Redesigning an antibody Fv against myelin regulatory factor homolog 1

The target is the Peptidase S74 domain of Caenorhabditis elegans myelin regulatory factor homolog 1: SDIRLKEAITERETAEAIENLLKLRVVDYRYKPEVADIWGLDEQQRHRTGLIAQELQAVLPDAVRDIGDYLTIDEGRVFYETVMATQQLCRMTGDLDSKI

The starting Fv, numbered sequentially along its heavy (H:) and light (L:) chains, with unprefixed residues denoting the target, is: VH: EVQLLESGGGLVQPGGSLRLSCAASGFTFRRHAMSWVRQAPGKGLEWVSSILQNPEVTYYADSVKGRFTISRDNSKNTLYLQMNSLRAEDTAVYYCARLEGYYTEDDDGGEVWGQGTTVTVSS VL: QAVLTQPASLSASPGASASLTCTLRSGINVGVLSIYWYQQKPGSPPQYLLRYLSDSIKQQGSGVPSRFSGSKDASANAGILLISGLQSEDEADYYCMIVYQFHYVFGGGTKLTVL

This is the structural model for those sequences.
């Protein structure tokens, strides 16, 4: 979003980004029938690919919020962990190229 | 003063069942994932099962999946392992452990291992 | 196809250094995972020694002497536990471990003999 809406800007660094992502598993799942009925999900919408919030909480706790009845996932936080991990992979590949 | 104490081991016939318990003290049990690790006589360490802070989230080694059930009672600071359909290859010392590797909001860090309880599966 | 491979035994002299290796299976890059190390003496539970991801991200276990340290050999795809200034009490079994998708995976262990 626009820089004029932001303050206290610092670069985020984590040398653990790749390891954090490797601790997670991406799963296919379907919502339980009673949940699908309450939320008005059809059969296609009921099937998802994603993370389990309790598992994510054990790896990236700041990506998970407790909203009372359930845990929710801040997908934006997960997305930027992926960006950082990709950048780290590129730096590792670039280091090998620079030695040649 | 941080301690884990296992109990419930013993001699059992193949096909039998045992329930192991692990009493935790000296730390905030509910804030930590917990694990069982076993070691057969003269062999190396083998991870068996883990349970997250949320008791609904559990994991099992392929060798025990479907036969063993990990659980915890946070009000009693106790970890359990229900072992069914026991086999000779399940003979081992079973350790209760609080392993590193995953986030905990408790800052008393480090790993904690119990002294182990022996399970012998023999005719 | 073991995930982690450790030599079964290693011998070294008192006062010397021992370098214990933990080789990851092809397809798993040692550079991106923490390697955890454990010491186990006969009749006792394992004792956590240290975790090594990189020189900037590592952890020494409580009360573990600084003569125990971790490193990695990327060309061999291996984690390394270095024990310098070997003492007779360092004679023990040593295990490496990794954490992957909520599974803990141990190596087969190395018996270190100090002669």
């Amino acid at each position: 979003s626009d820089i004029r809406l932001k303050e206290a800007i610092t670069e985020r660094e984590t040398a653990e980004a790749i390891e954090n992502l490797l601790k997670l598993r991406v799963v296919d799942y379907r919502y339980k029938p009673e949940v699908a009925d309450i939320w008005g999900l059809d059969e296609q919408q009921r099937h998802r690919t994603g993370l389990i919030a309790q598992e994510l909480q054990a790896v990236l706790p700041d990506a998970v919020r407790d909203i009372g009845d359930y845990l929710t996932i801040d997908e934006g936080r997960v997305f930027y962990e992926t960006v950082m991990a990709t950048q780290q992979l590129c730096r590792m590949t670039g280091d090998l190229d620079s030695k040649i | 003063e941080v301690q884990l104490l296992e109990s419930g081991g013993g001699l059992v016939q193949p096909g039998g069942s045992l329930r192991l318990s692990c009493a935790a003290s000296g730390f905030t049990f509910r804030r930590h994932a917990m694990s069982w690790v076993r070691q057969a006589p003269g062999k190396g360490l083998e991870w068996v099962s883990s349970i997250l802070q949320n008791p609904e989230v559990t994991y099992y080694a392929d060798s025990v999946k479907g036969r063993f059930t990990i659980s915890r009672d946070n009000s009693k600071n106790t970890l359990y392992l229900q072992m069914n359909s026991l086999r000779a290859e399940d003979t081992a010392v079973y350790y209760c452990a609080r392993l590193e590797g995953y986030y905990t909001e408790d800052d008393d860090g480090g790993e904690v291992w119990g002294q182990g309880t022996t399970v012998t599966v023999s005719s | 196809q073991a995930v982690l491979t450790q030599p079964a035994s290693l011998s070294a002299s008192p006062g010397a250094s021992a370098s214990l290796t933990c080789t990851l299976r092809s397809g798993i890059n040692v550079g991106v995972l923490s390697i955890y190390w454990y010491q186990q003496k006969p009749g006792s539970p394992p004792q956590y020694l240290l975790r090594y991801l990189s020189d900037s991200i590592k952890q020494q276990g409580s009360g573990v002497p600084s003569r125990f340290s971790g490193s990695k050999d990327a060309s061999a795809n291996a984690g390394i536990l270095l024990i310098s200034g070997l003492q007779s009490e360092d004679e023990a079994d040593y295990y490496c471990m990794i954490v992957y998708q909520f599974h803990y995976v141990f190596g087969g262990g190395t018996k270190l003999t100090v002669l």

All structures here are computer models, and every effect on binding is predicted from them rather than measured.

The first candidate, L:V32F, ranks level with the starting design. In CDR-L1, L:Val32 rests against a hydrophobic patch formed by the target's Ile18, Leu22 and Met92. Phenylalanine keeps these contacts and reaches Leu89, but L:Gln101 loses its hydrogen bond to the Leu24 backbone. Gain and loss may cancel, and the starting design remains the reference, the best design so far.

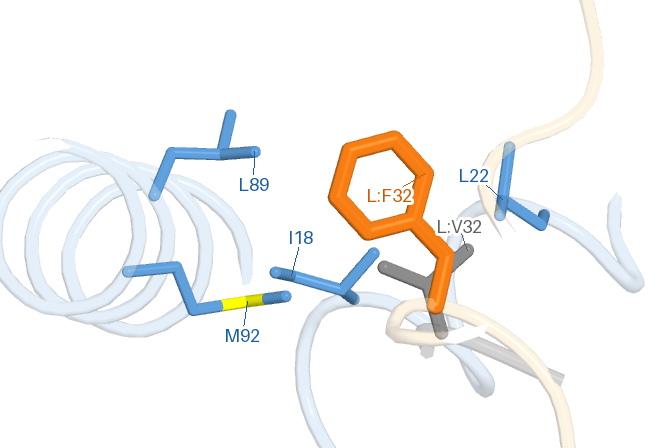
L:V32F beside Ile18, Leu22, Leu89 and Met92, with the old side chain gray, the new one orange and the target residues blue. In every panel, a dashed line is a polar contact in that particular model; the text counts only contacts that most of the models share.

The combination H:V57I + L:I57V + L:Q101T is predicted to improve binding and becomes the reference. In CDR-H2, the longer H:Ile57 touches Glu55 as well as Gln54. In CDR-L2, the shorter L:Val57 keeps Glu16 but lets go of Ala15. In CDR-L3, glutamine's bond to Leu24 and contact with Arg25 give way to a hydrogen bond between the backbones of L:Thr101 and Leu22. This comparison alone cannot divide the credit among the substitutions.

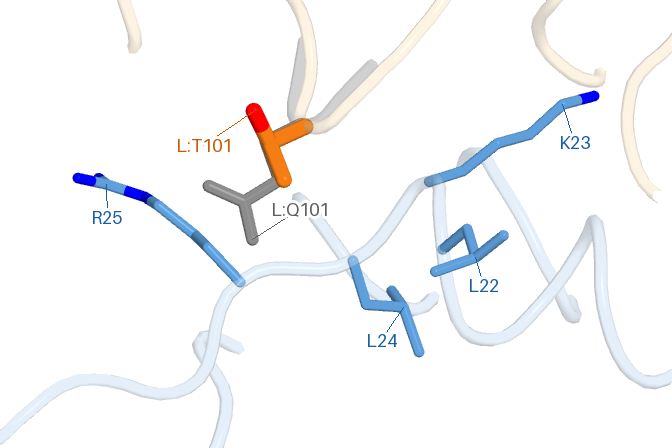
L:Q101T with target residues Leu22, Lys23, Leu24 and Arg25.

With H:Y102M, the design ranks worse, so tyrosine stays. This CDR-H3 ring lies against Lys23, Ala58 and Val59, spanning two helical segments of the target, whereas methionine only grazes Ala58. Other contacts shift in both directions, but the likeliest explanation is that a slender, flexible chain cannot replace a broad aromatic surface.

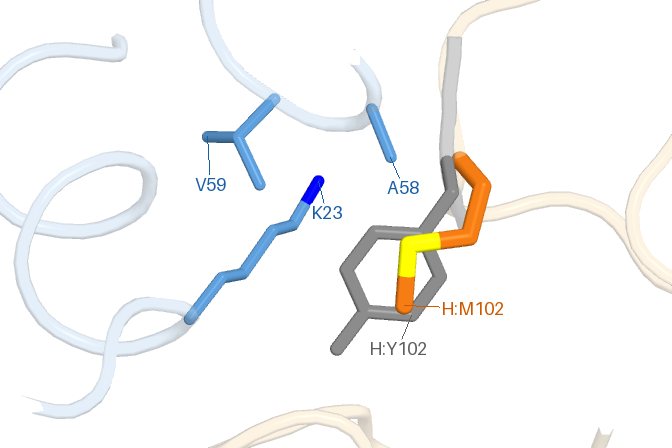
H:Y102M with target residues Lys23, Ala58 and Val59.

The reversion H:I57V is slightly inferior by the score. Valine retains Gln54 but loses Glu55, and H:Tyr102 comes away from Lys23, Ala58 and Val59, although other binder residues pick up the latter two. Because it isolates one part of the earlier combination, this candidate suggests a modest benefit from isoleucine's extra carbon. H:Ile57 is retained.

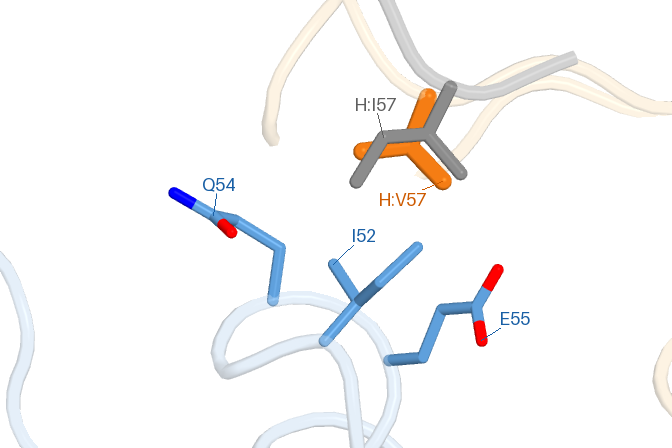
H:I57V near Ile52, Gln54 and Glu55 of the target.

Together, H:N54D + H:E56D + H:G101P are predicted to destabilize the complex and are discarded. Locally, little changes: H:Asp54 still meets Gln54, H:56 makes no consistent contact either way, and H:Pro101 preserves the CDR-H3 backbone hydrogen bond to Lys23. Elsewhere, L:Phe102 gains Val59, but H:Tyr103 loses its packing with Ala58 and L:Arg51 its salt bridge to Glu16. Proline may constrain the loop, or the added negative charge may be unwelcome near Glu55; the effects cannot be separated.

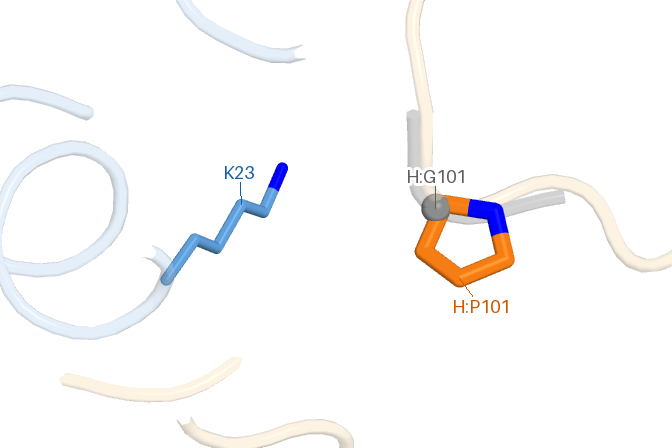
H:G101P and the target's Lys23.

H:Y102F leaves predicted binding essentially unchanged, and the reference stands. Phenylalanine covers Lys23, Ala58 and Val59 as tyrosine does, while L:Phe102 gains contacts nearby. Set beside the methionine result, this suggests that the aromatic ring does most of the work and that the hydroxyl is dispensable in this background.

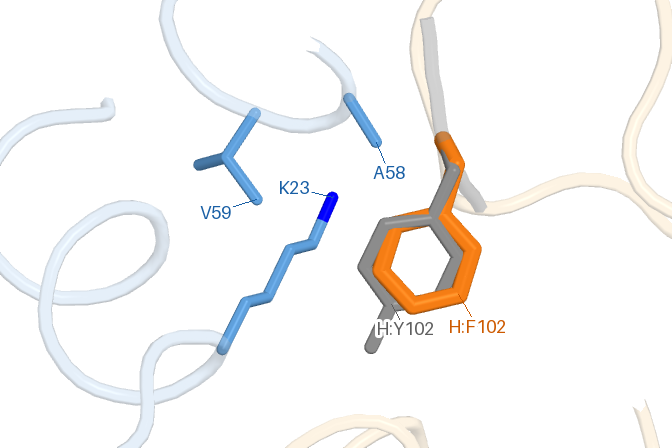
H:Y102F with target residues Lys23, Ala58 and Val59.

In CDR-L3, L:F102H ranks about the same as the reference and is not adopted. Phenylalanine lies against Glu55, whereas the more polar histidine hydrogen-bonds to the Lys23 backbone and touches Leu24 and Arg25. Other contacts form around it, but L:Val32 and L:Tyr100 both release Leu22. One arrangement seems to be traded for another of similar worth.

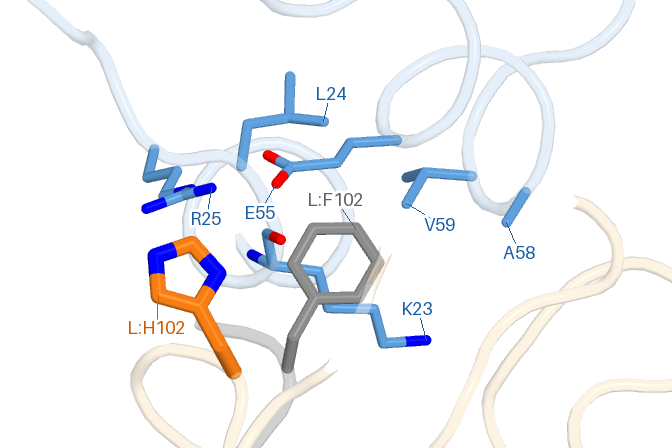
L:F102H among target residues Lys23, Leu24, Arg25, Glu55, Ala58 and Val59.

The candidate L:L53H is likewise comparable by the score. Leucine in CDR-L2 contacts Glu16, while histidine meets Ala15 and Glu19 instead. L:Thr101 gains a backbone bond to Lys23, and L:Tyr100 loses Leu22. Histidine forms no hydrogen bond or salt bridge with the glutamates, which may be why its polarity brings no advantage. Leucine stays.

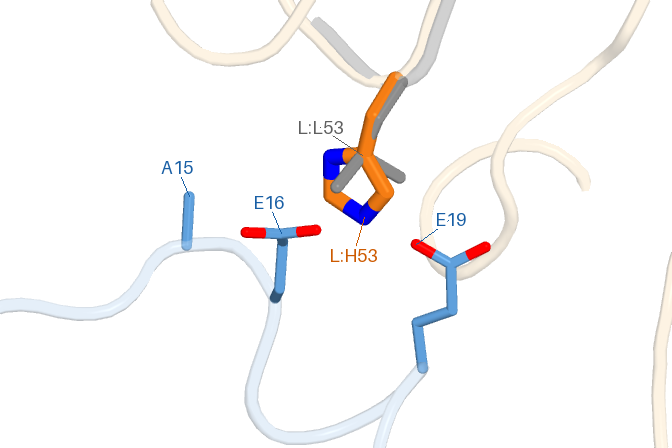
L:L53H beside the target's Ala15, Glu16 and Glu19.

L:Y100I is predicted neither to improve nor to impair binding appreciably. The CDR-L3 tyrosine leans on Leu22, which isoleucine hardly reaches. L:Val32 also loses Leu22, while L:Phe102 gains Ala58. The reference keeps tyrosine, but this ring appears less important than the one at H:102.

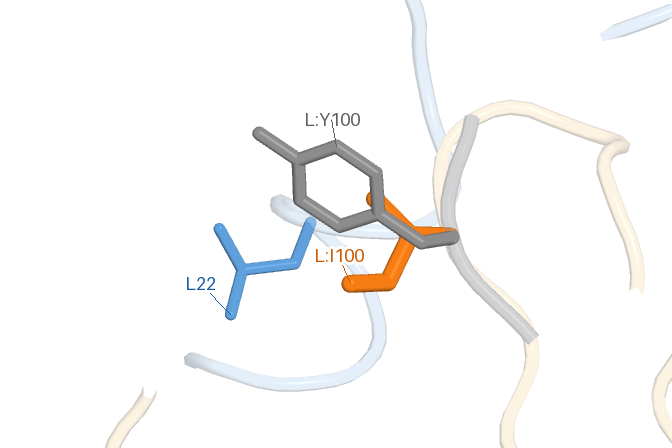
L:Y100I and the target's Leu22.

H:A33L, in CDR-H1, is superior by the score and gives a new reference. Neither alanine nor leucine has a persistent contact with the target, so direct contacts do not explain the result. The gains lie elsewhere: H:Leu52 reaches Gln54, and both H:Tyr102 and the backbone of L:Phe102 hydrogen-bond to the Lys23 backbone. The larger side chain plausibly fills space within the antibody and helps position the contacting loops.

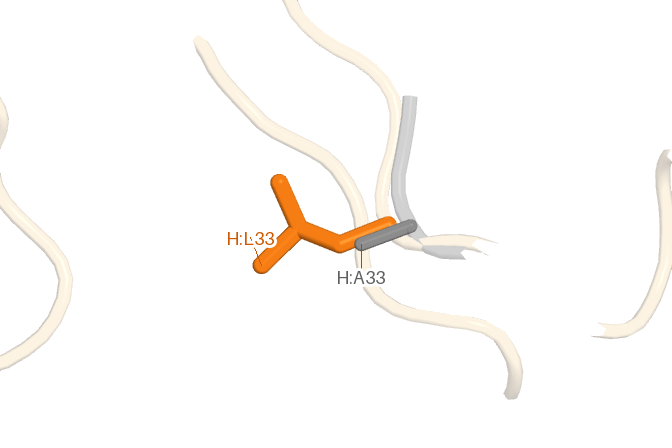
H:A33L, with no target residue close enough to be drawn.

Introducing L:H103R makes no clear difference to the ranking. Neither side chain at this CDR-L3 position engages the target consistently, and the only addition is a contact between H:Tyr59 and Arg25. The new positive charge apparently finds no partner across the interface, and it is not carried forward.

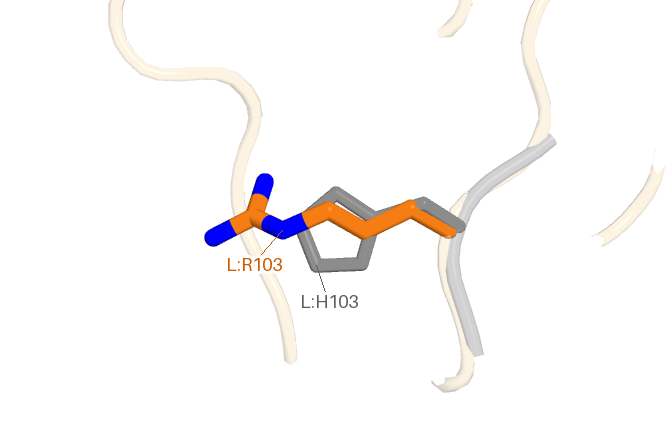
L:H103R, with no target residue near enough to appear.

The reversion L:T101Q ranks on a par with the reference, which keeps threonine. Glutamine preserves the backbone bond to Leu22 and adds contact with Arg25, but the bonds from H:Tyr102 and L:Phe102 to Lys23 disappear, as does the contact of H:Ile57 with Glu55. An interaction made through the main chain can survive a change of side chain, which may explain the tolerance here.

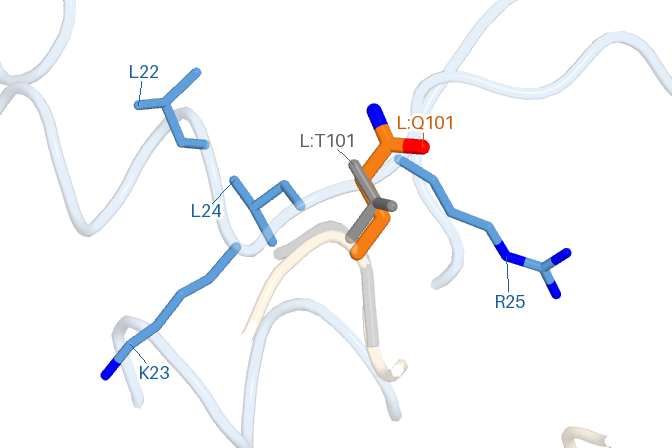
L:T101Q with target residues Leu22, Lys23, Leu24 and Arg25.

For H:G101V, the predicted stability of the complex is about unchanged, and glycine stays. Valine maintains the backbone hydrogen bond to Lys23, so glycine's special flexibility seems unnecessary for it. L:Arg51 loses Glu16, and L:Phe102 loses Lys23 and Ala58, without an evident penalty. Lost contacts alone are therefore an unreliable guide to the ranking.

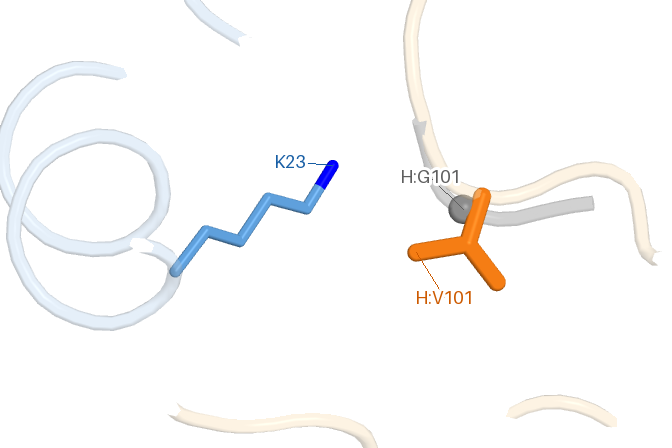
H:G101V and the target's Lys23.

Made again on the current reference, L:V32F ranks slightly better and is carried forward. As before, the ring extends beyond valine's Ile18, Leu22 and Met92 to reach Leu89, covering more nonpolar helical surface. This time nothing is lost elsewhere. The Leu24 bond forfeited earlier belonged to L:Gln101, since replaced, so the changed background may allow a small benefit to show.

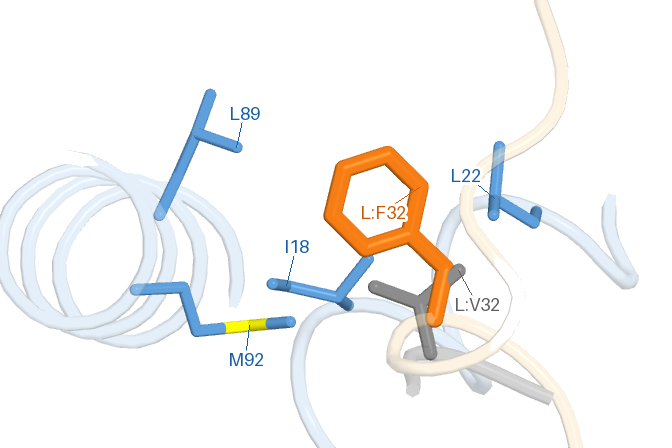
L:V32F beside the target's Ile18, Leu22, Leu89 and Met92.

The combination L:S34N + L:R51N + L:Y100L is predicted to impair binding severely and is rejected. In the reference, L:Ser34 of CDR-L1 hydrogen-bonds to Glu19 through backbone and side chain, the framework residue L:Arg51 forms salt bridges with Glu16 and Glu19, and L:Tyr100 touches Leu22. The altered antibody cannot be placed reliably on the target, so its contacts are unknown. Removing the positive charge opposite the glutamates is a plausible cause, though none of these substitutions is tested alone.

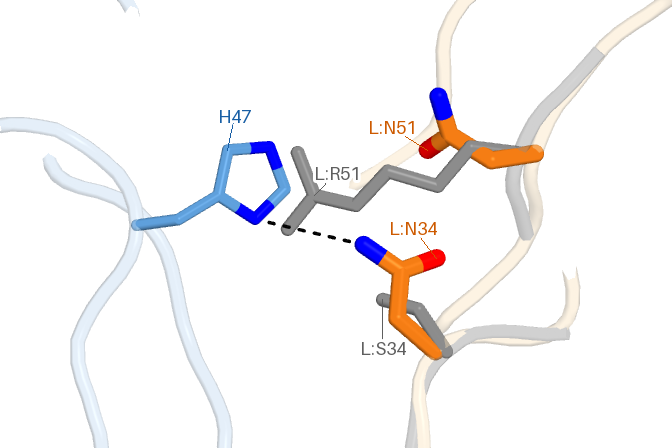
L:S34N + L:R51N with the target's His47, the old binder superimposed on the new pose.

H:G101Y is inferior by the score and is set aside. Tyrosine keeps the backbone bond to Lys23, lies against Lys23 and Glu19, and hydrogen-bonds to Glu19. However, its neighbor H:Tyr102 loses the bond to Lys23, H:Tyr103 its packing with Ala58, and H:Ile57 its contact with Glu55. Since valine is tolerated, accommodating the much larger ring probably costs the surrounding interface more than the new contacts return.

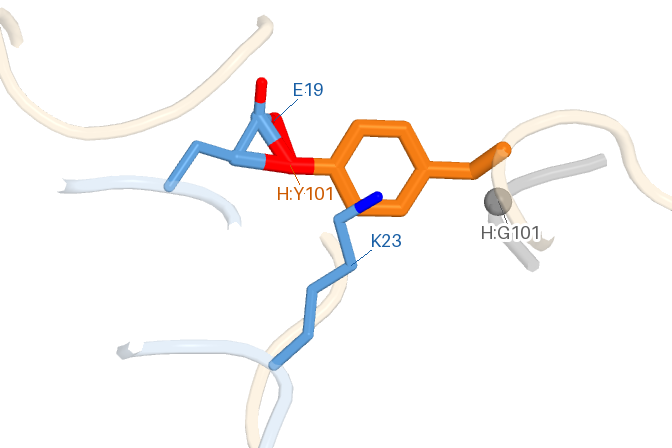
H:G101Y with target residues Glu19 and Lys23.

In CDR-H2, H:Y59R is predicted to destabilize the complex, so the reference is unchanged. Tyrosine both rests against Glu55 and hydrogen-bonds to it. Arginine makes a salt bridge to that glutamate but also brings its positive charge up against Arg25. Repulsion may outweigh the new attraction, particularly as H:Leu52 loses Gln54 and L:Arg51 loses Glu16.

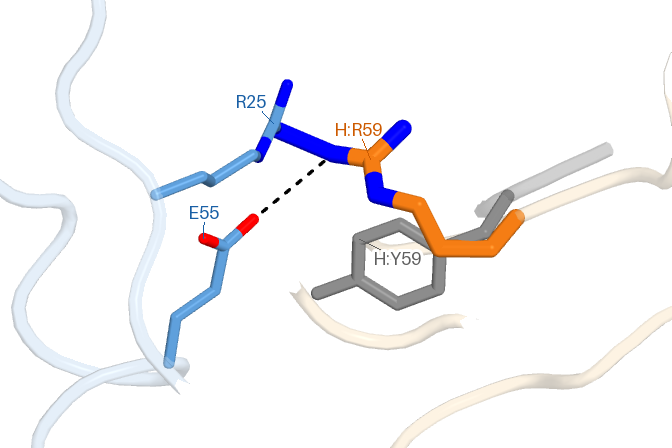
H:Y59R with target residues Arg25 and Glu55.

The candidate H:L52H + H:Y59Q + H:G101D ranks far worse and is also rejected. It replaces the leucine lying against Gln54 and Glu55, the tyrosine bonded to Glu55, and the glycine whose backbone meets Lys23. The modelled orientation is too uncertain to assign new contacts. Poorer CDR-H2 packing or an aspartate near Glu19 could contribute, but no single substitution can be blamed.

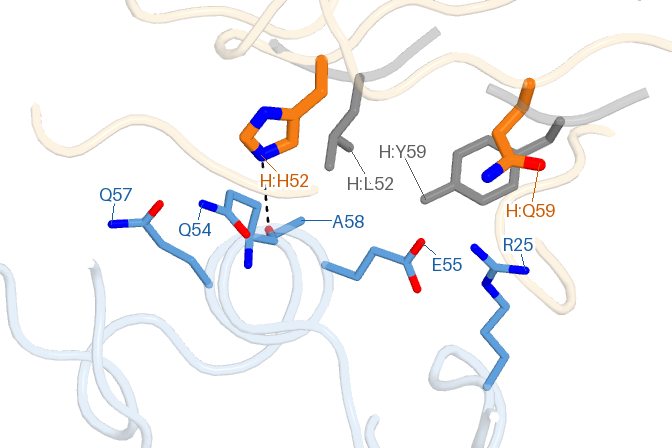
H:L52H + H:Y59Q with target residues Arg25, Gln54, Glu55, Gln57 and Ala58.

The best design overall carries H:A33L + H:V57I + L:V32F + L:I57V + L:Q101T. It ranks far better than the starting Fv, and its interface is predicted with moderate confidence.

Its sequence is: VH: EVQLLESGGGLVQPGGSLRLSCAASGFTFRRHLMSWVRQAPGKGLEWVSSILQNPEITYYADSVKGRFTISRDNSKNTLYLQMNSLRAEDTAVYYCARLEGYYTEDDDGGEVWGQGTTVTVSS VL: QAVLTQPASLSASPGASASLTCTLRSGINVGFLSIYWYQQKPGSPPQYLLRYLSDSVKQQGSGVPSRFSGSKDASANAGILLISGLQSEDEADYYCMIVYTFHYVFGGGTKLTVL

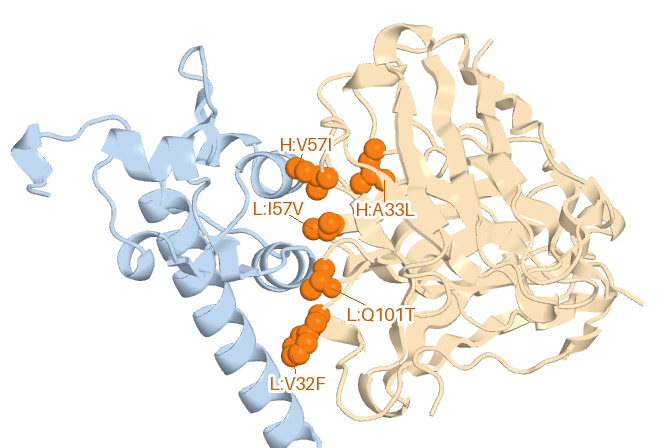
The whole final complex, with the target pale blue, the binder pale orange and the side chains that differ from the start as orange spheres.

Against this target, the predictions favor an aromatic ring at H:102 across Lys23, Ala58 and Val59, flanked by backbone hydrogen bonds from H:101 to Lys23 and from H:Tyr103 to Ala58. Along Gln54 and Glu55 they favor aliphatic residues at H:52 and H:57, with isoleucine slightly ahead of valine at the latter, and an uncharged, hydrogen-bonding tyrosine at H:59. Leucine is preferred to alanine at H:33, probably as indirect support. The patch of Ile18, Leu22, Leu89 and Met92 suits a hydrophobic residue at L:32, where phenylalanine has a small, context-dependent edge. The acidic Glu16 and Glu19 are matched by L:Arg51, with L:Ser34 also bonding to Glu19, although their separate contributions are untested.

Positions L:53 and L:100 through L:103 tolerate the single substitutions tried. The predictions argue against trading the H:102 ring for a flexible chain, placing a residue as bulky as tyrosine at H:101, putting positive charge at H:59 beside Arg25, or replacing several partners of Glu19 or Glu55 at once.